A nanobody against a barstar domain from Chitinophaga: notes on a series of edits

The target was a barstar (barnase inhibitor) domain-containing protein from Chitinophaga; the barstar family is best known for the inhibitor of the ribonuclease barnase. The binder was a nanobody of 113 residues, numbered straight along the chain rather than by an antibody scheme.

Target sequence: MRIIIATDTKDDIRKYSNNINHTLTGKQLDLDEEKFKHFWNSDIVERFYKITGKLIDDFETTIIDDDNDIFNLQKVIEKSTFSLLGSNLKNDLLLLISYARDRKSGIVFFF

Starting nanobody: DVQLQASGGGSVQAGGSLRLSCVASQNIKSFLYVGWYRQVPGSQRERVALIIGDLTDYAGSVEGRFTISRDNAKNSIYLQMNNLKPEDSAVYYCRASSPGSYWGQGTQVTVSS

Predicted structure:
């Protein structure tokens, strides 16, 4: 199961970084295989990498906790083009990003 | 499923060069990104070089010495490794990603002082 978590606090990410057994709390988005393929076939990963130098990876957990990176992720998602099946995913992603931005926290990709 | 076959590893003296090759079973144009990773026993696998779209990126420790390239006609990804150092000794894995992640079986590079 692939999931994305917008954490309640930035400190939660620091605790997780120091101890992988630490349970993150926040808003969670679950991606089934179809949603993951839709995300992965979009241009989000390439565009985000071009702007920030950060790779959202499907090999290891990706942590994005820099406020500017989270802002840029939001902008990349807003400008992305999704198929009809992906329109709910786009909205779910934007709500997740908004959760993290409101809290000045972070986003963790478990892909 | 995509299969990747890595080759070109071997033993070389410090300062030498090796060229790694990775042949894919399917057209590599469809992959979101391709890259080379390396692993020393007891350590986590680390990214060495990446092509994503029209961009390339390198780990700081290899920048200026290693060059990643791709040849779509041969369905192949290469890593040219120049001015090799003993700390470059590792198993090198090619990787391709286009929904899911596919790994080569690894090829050993050993650099003697």
């Amino acid at each position: 199961m692939r999931i994305i978590i917008a954490t309640d606090t930035k400190d939660d990410i620091r605790k997780y970084s120091n101890n992988i057994n630490h349970t993150l709390t926040g808003k969670q988005l679950d991606l089934d295989e179809e949603k993951f393929k839709h995300f992965w076939n979009s241009d989000i990963v390439e565009r985000f990498y071009k702007i920030t130098g950060k790779l959202i990876d499907d090999f290891e957990t990706t942590i994005i906790d820099d406020d500017n990176d989270i802002f840029n992720l939001q902008k990349v998602i807003e400008k992305s083009t999704f198929s009809l099946l992906g329109s709910n995913l786009k909205n779910d992603l934007l709500l997740l990003i908004s959760y993290a931005r409101d809290r000045k926290s972070g986003i963790v990709f478990f892909f | 499923d995509v299969q990747l076959q890595a080759s070109g590893g071997g033993s070389v003296q410090a300062g030498g060069s090796l060229r790694l090759s990775c042949v894919a079973s399917q057209n590599i144009k469809s992959f979101l990104y391709v890259g080379w990773y390396r692993q020393v026993p007891g350590s986590q696998r680390e990214r060495v070089a990446l092509i994503i779209g029209d961009l390339t990126d390198y780990a700081g420790s290899v920048e200026g010495r290693f060059t990643i390239s791709r040849d779509n006609a041969k369905n192949s990804i290469y890593l040219q490794m120049n001015n090799l150092k003993p700390e470059d000794s590792a198993v090198y894995y090619c990787r391709a990603s286009s929904p899911g992640s596919y790994w080569g079986q690894g090829t050993q590079v050993t650099v003697s002082s």

Every structure and every outcome below was computed; nothing was measured at the bench.

In the starting model the nanobody sat on a largely helical face of the target, centred on the target's Trp40, Val45, Glu46 and Tyr49, with an acidic loop at Asp57 and Asp58 to one side. From CDR1, the binder's Leu32 and Tyr33 lay against Trp40, and Tyr33 also hydrogen-bonded to Asp57 and Asp58. From CDR2, Leu50, Ile52, Leu55 and Asp57 gathered around the target's Tyr49, while the binder's Asp54 sat near Glu46, a like charge. From CDR3, Arg95 formed salt bridges with Asp57 and Asp58, Ser97 hydrogen-bonded to Trp40 and Asp58, and Pro99 rested on Lys37 and Asn41. Each trial changed the parent, meaning the best design so far.

Trial 1 was I52D, in CDR2. It ranked far lower than the parent, which was kept. Ile52 had lain against the target's Val45, Glu46 and Tyr49; with Asp52 the model gave no binding arrangement it could trust. A likely reason is that a charged side chain replaced a greasy one, close to the acidic Glu46.

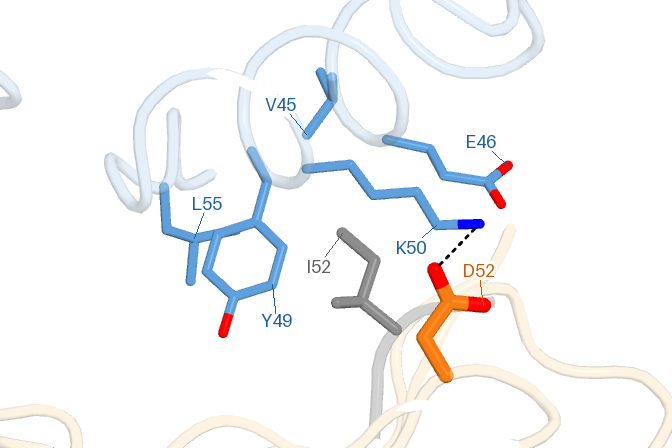
Close-up of I52D with the target's Val45, Glu46, Tyr49, Lys50 and Leu55; the old side chain is gray, the new one orange and the target's residues blue. Dashes in these pictures mark polar contacts in a single prediction; the text follows the consensus of the predictions, so the two can differ.

Trial 2 was S98A, in CDR3. It ranked level with the parent, which stayed in place. Ser98 had made only slight contact with the target's Trp40, and Ala98 did the same. The hydroxyl group was probably doing little for predicted binding there.

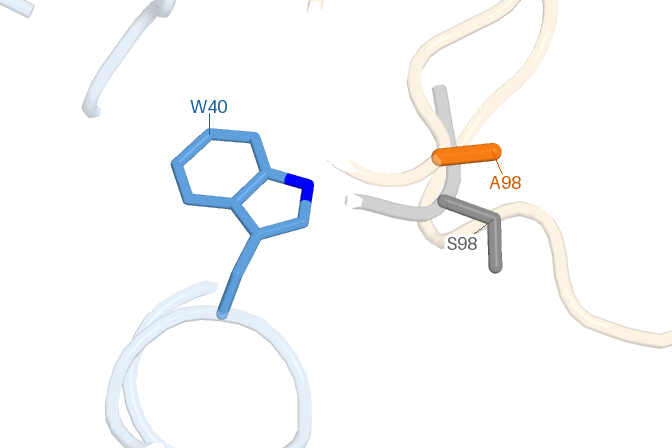
Close-up of S98A beside the target's Trp40.

Trial 3 was R95E, also in CDR3. The calculation strongly disfavored it, and the parent was retained. Arg95 had paired with the target's Asp57 and Asp58 and lain against Phe59. Glu95 reversed the charge, and the model no longer placed the binder reliably, plausibly because acid now faced acid.

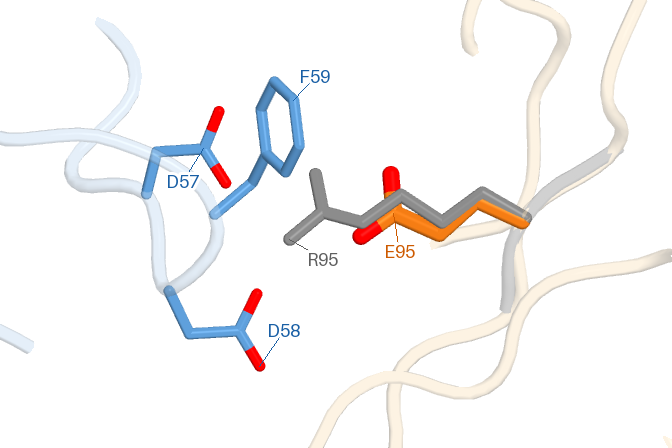
Close-up of R95E, laid onto the earlier design's pose, with the target's Asp57, Asp58 and Phe59.

Trial 4 was R95S, at the same position. The predicted effect was again strongly negative, so the parent did not change. Ser95 is small and neutral, and it too left the model without a dependable pose. Avoiding repulsion was apparently not enough; the positive charge itself seemed to matter.

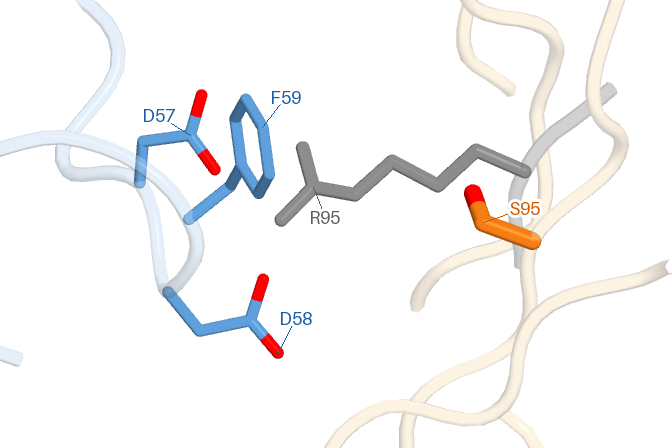
Close-up of R95S with the target's Asp57, Asp58 and Phe59.

Trial 5 was L32F, in CDR1. It ranked far below the parent, which carried on. Leu32 had nestled against the target's Trp40 and Val45, while the Phe32 version had no trustworthy placement. Both side chains are greasy, so the extra bulk of Phe may have been the difficulty.

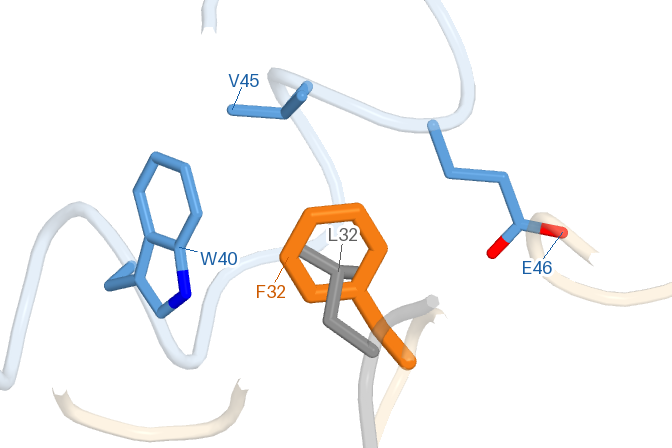
Close-up of L32F with the target's Trp40, Val45 and Glu46.

Trial 6 was D54Y, in CDR2. It ranked lower, and the parent was kept. Asp54 had been near the target's Glu46, so removing its charge might have been expected to help. Instead, confidence in the pose was lost. The contacts do not say why, though Tyr is much larger than Asp.

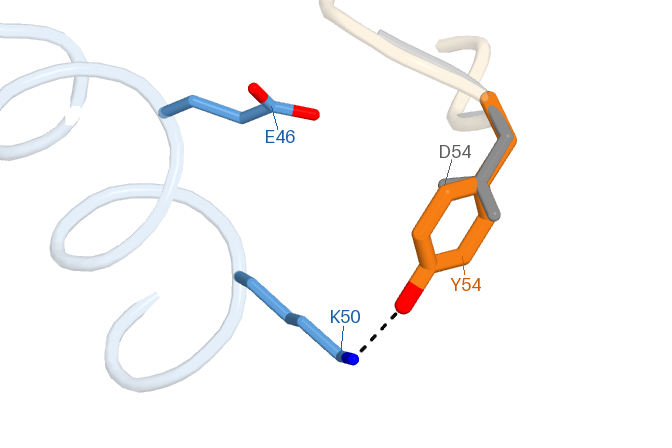
Close-up of D54Y with the target's Glu46 and Lys50.

Trial 7 was P99F, in CDR3. It came out about even with the parent, which was not replaced. Pro99 had touched the target's Lys37 and Asn41; Phe99 kept only Lys37. The binder's Asp54 also no longer sat close to Glu46. The larger aromatic surface brought no clear predicted gain.

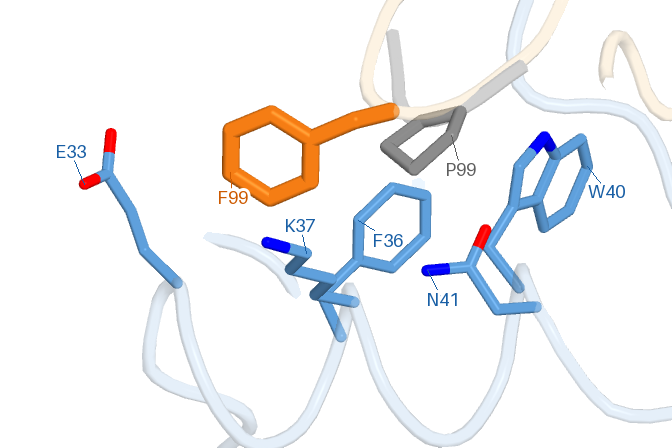
Close-up of P99F with the target's Glu33, Phe36, Lys37, Trp40 and Asn41.

Trial 8 combined L32H/L55V/D57V/S98N, touching all three CDRs. It ranked higher and became the new parent. His32 only grazed the target's Trp40, Ser42 and Glu46, where Leu32 had packed. Val55 lay against Glu46, Tyr49 and Lys50, adding Glu46 to the old set. Val57 still rested on Tyr49 but gave up the hydrogen bond of Asp57, and Asn98 made light contact with Asn41. Elsewhere, Pro99 gained contact with Phe36 and Trp40, and the binder's Tyr37 reached Phe59, while Tyr33 lost its hydrogen bond to Asp58. Two Val side chains facing Tyr49 make sense as greasy contact, but the trial cannot say which edit helped.

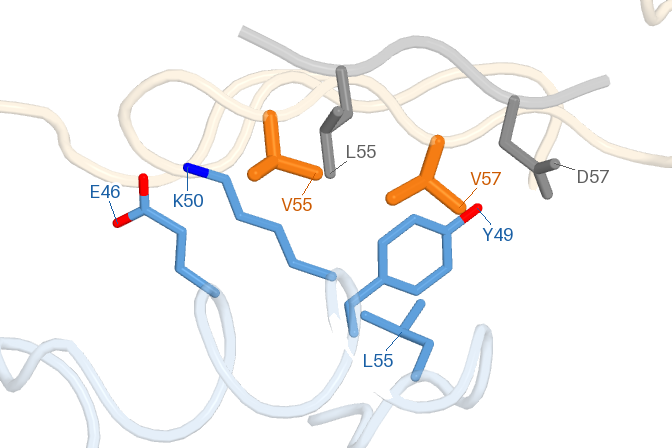
Close-up of L55V and D57V with the target's Glu46, Tyr49, Lys50 and Leu55.

Trial 9 combined V55L/T56S/V57D/N98S, which restored three of the starting residues and added a new one at 56. The result ranked lower, and the parent stayed. Leu55 kept only Lys50 of the three residues Val55 had packed against. Asp57 regained its hydrogen bond to Tyr49, Ser56 lost the slight touch Thr56 had made there, and Ser98 still only brushed the target. Arg95 even regained its salt bridge with Asp57. The weaker packing at 55 may have outweighed these gains, but the edits were not separated.

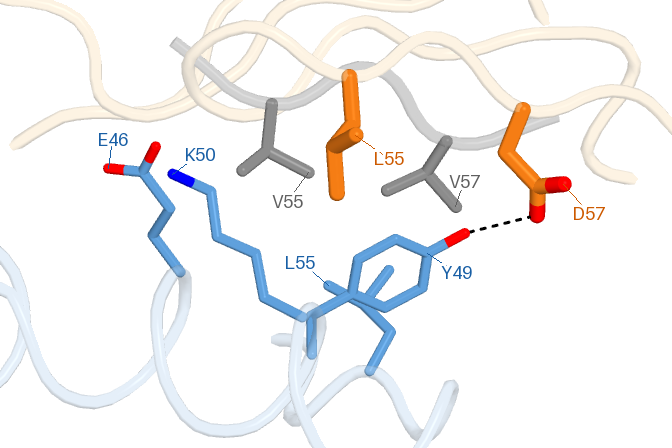
Close-up of V55L and V57D with the target's Glu46, Tyr49, Lys50 and Leu55.

Trial 10 combined Y33F/I52V/S97K/N98F. The calculation disfavored it heavily, and the parent was untouched. Tyr33 had lain on the target's Trp40, Ile52 had lightly met Val45, Glu46 and Leu55, Ser97 had brushed Trp40 and Asp58, and Asn98 had brushed Asn41. With all four replaced, no reliable pose remained. Which change was responsible cannot be told.

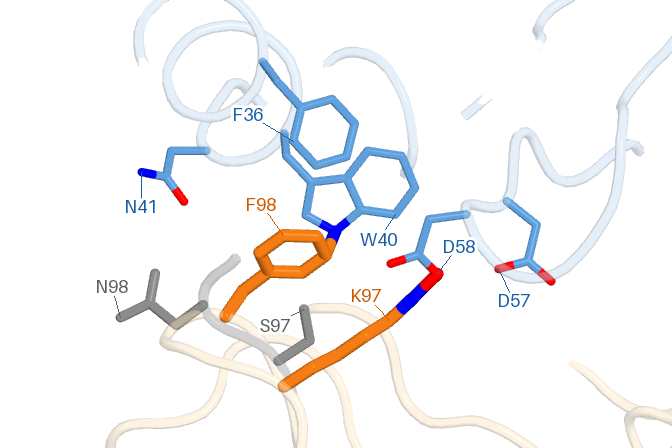
Close-up of S97K and N98F with the target's Phe36, Trp40, Asn41, Asp57 and Asp58.

Trial 11 was G100S, in CDR3. It ranked higher and became the parent. Neither Gly100 nor Ser100 held a steady contact with the target, so the contacts do not explain the improvement.

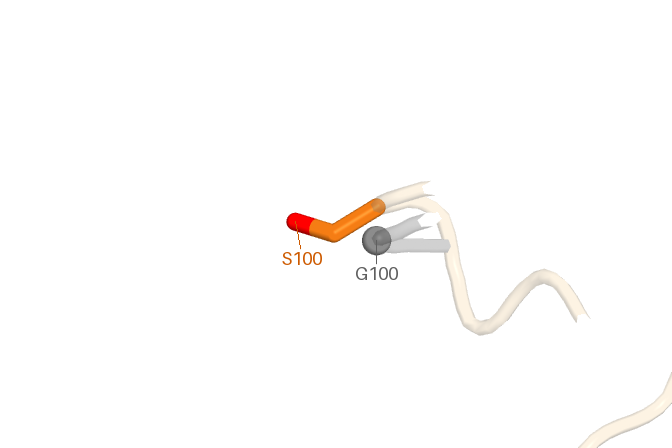
Close-up of G100S, where no target residue is near enough to be drawn.

Trial 12 was R95Y. It ranked far lower, and the parent held. In this parent Arg95 formed a salt bridge with the target's Asp58; Tyr95 replaced that with a hydrogen bond. Several new hydrogen bonds appeared nearby, including His32 to Glu46 and Ser101 to Asp58, yet they did not rescue the ranking. As with Glu and Ser, the missing positive charge is the likeliest reason.

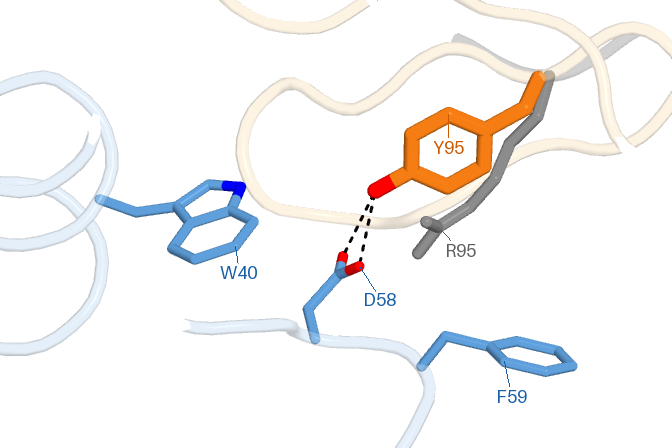
Close-up of R95Y with the target's Trp40, Asp58 and Phe59.

Trial 13 was P99G. The predicted effect was positive, and the design became the parent. Pro99 had packed on the target's Phe36, Lys37 and Trp40, whereas Gly99 only skimmed them and Arg2. In exchange, the backbone of Asn98 hydrogen-bonded to Asn41, and Ser100 hydrogen-bonded to Lys37. Gly is smaller and more flexible than Pro, which may have let its neighbors engage.

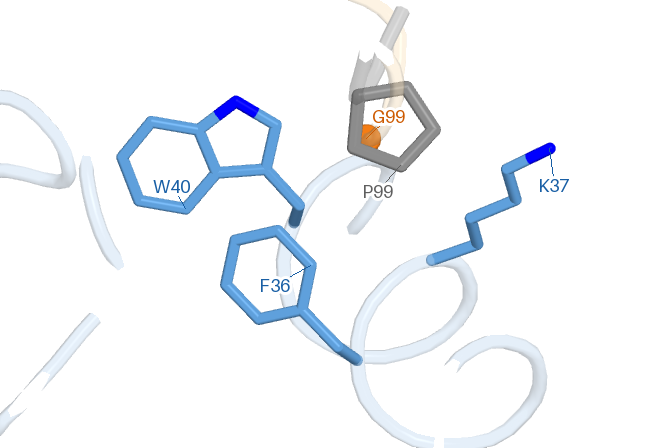
Close-up of P99G with the target's Phe36, Lys37 and Trp40.

Trial 14 was S100D. It finished level with the parent, which was kept. Asp100 exchanged the hydrogen bond to the target's Lys37 for a salt bridge with it, but also came close to Glu33, another acid. Attraction and repulsion may roughly have cancelled.

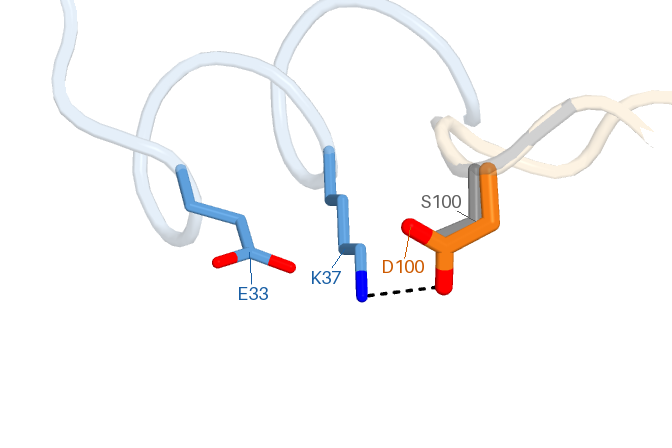
Close-up of S100D with the target's Glu33 and Lys37.

Trial 15 was L50M, in CDR2. There was no real difference in ranking, and the parent remained. Leu50 had by now only a faint contact with the target's Leu55, and Met50 had no steady one. Tyr33 gained a hydrogen bond to the backbone of Trp40, without a visible benefit. Swapping one greasy residue for another at this thin contact apparently mattered little.

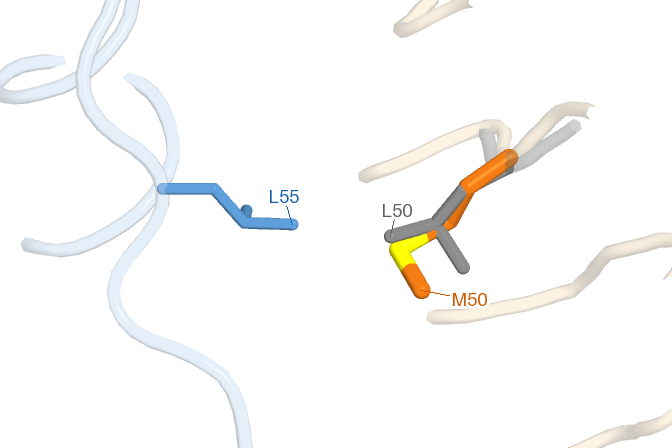
Close-up of L50M beside the target's Leu55.

Trial 16 was G99R. It was strongly disfavored by the calculation, leaving the parent in place. Arg99 lightly touched the target's Arg2, Glu33 and Phe36, but the hydrogen bonds from Asn98 to Asn41 and from Ser100 to Lys37 both vanished. A long, positively charged side chain probably suited a spot near Arg2 and Lys37 poorly.

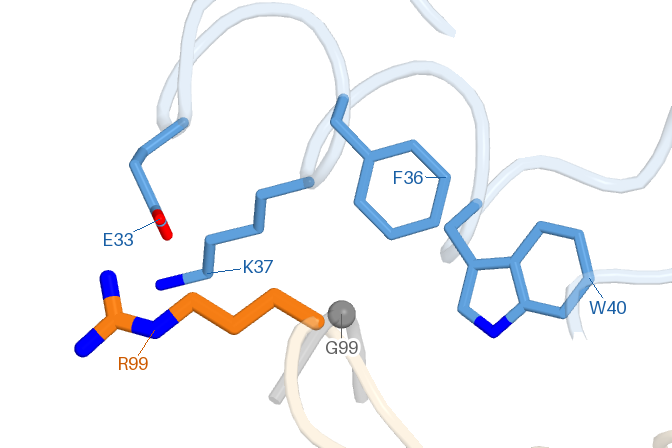
Close-up of G99R with the target's Glu33, Phe36, Lys37 and Trp40.

Trial 17 combined H32L/V55L/N98S/G99P, all returns to starting residues. It ranked far lower, and the parent stood. Leu32 lost the hydrogen bond His32 had made to the backbone of Ser42. Leu55 kept the contacts of Val55, Ser98 hydrogen-bonded to Asn41 in place of Asn98's backbone, and Pro99 packed on Phe36 and Lys37. Ser100 lost its bond to Lys37, and Asp54 its backbone bond to Glu46. Fewer polar contacts may account for the drop, though no single edit can be blamed.

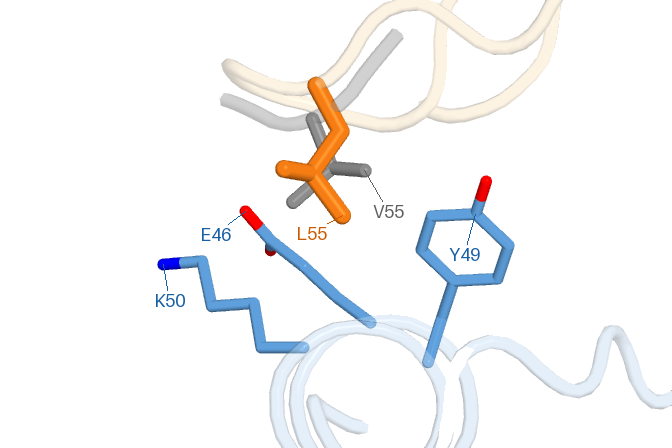
Close-up of V55L with the target's Glu46, Tyr49 and Lys50.

Trial 18 combined G53L/R95L/S97T/S100G. It ranked far lower, and the parent was kept. Gly53 had brushed the target's Glu46, Arg95 had paired with Asp58, Ser97 had hydrogen-bonded to Trp40, and Ser100 to Lys37. None of this survived in a pose the model could support. Losing the charge of Arg95 fits the earlier trials, but the other edits may have contributed.

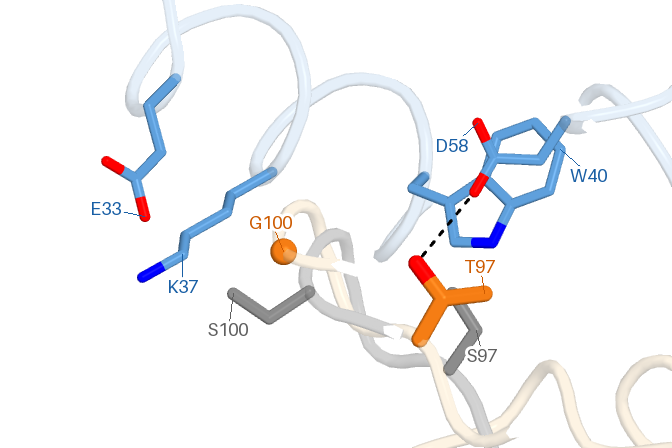
Close-up of S97T and S100G with the target's Glu33, Lys37, Trp40 and Asp58.

The best design overall was therefore the one from trial 13, carrying L32H/L55V/D57V/S98N/P99G/G100S. It ranked far higher than the start, with a confidently modelled interface.

Final nanobody: DVQLQASGGGSVQAGGSLRLSCVASQNIKSFHYVGWYRQVPGSQRERVALIIGDVTVYAGSVEGRFTISRDNAKNSIYLQMNNLKPEDSAVYYCRASNGSSYWGQGTQVTVSS

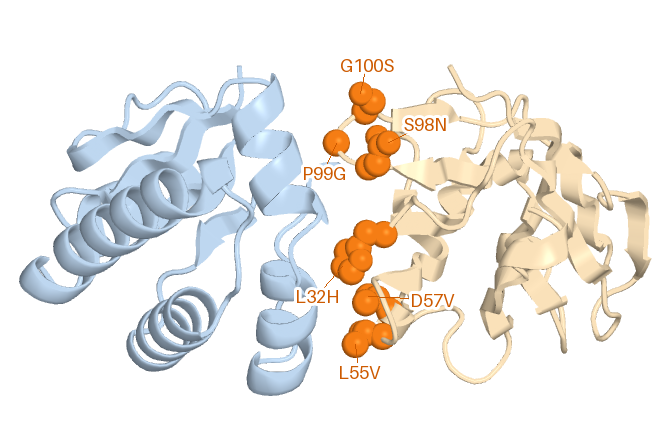
The whole final complex, with the target in pale blue, the binder in pale orange and the side chains that differ from the start as orange spheres.

Taken together, the predictions favor a binder that meets this target's acidic loop with a positive charge and its helical face with compact, greasy side chains. Position 95 gave the clearest lesson: keep Arg opposite Asp58, since Glu, Ser and Tyr each ranked far lower alone. At 52, Ile is favored and an acid should be avoided; Val was tried only within a group. At 55 and 57, Val against Tyr49 is a reasonable choice, though the evidence comes from combined edits. At 32, Phe is best avoided, while His over Leu rests on grouped changes. Asp at 54 is worth keeping over Tyr, despite the nearby Glu46.

In CDR3, small residues did best near Lys37: Gly at 99 over Pro, with Arg clearly disfavored, and Ser at 100 over Gly, with Asp no better. Position 50 accepted Leu or Met, and 98 looked tolerant of a small change early on. The predictions do not support adding bulk or charge merely to gain contacts: the change to Gly99 thinned its own packing and still ranked higher.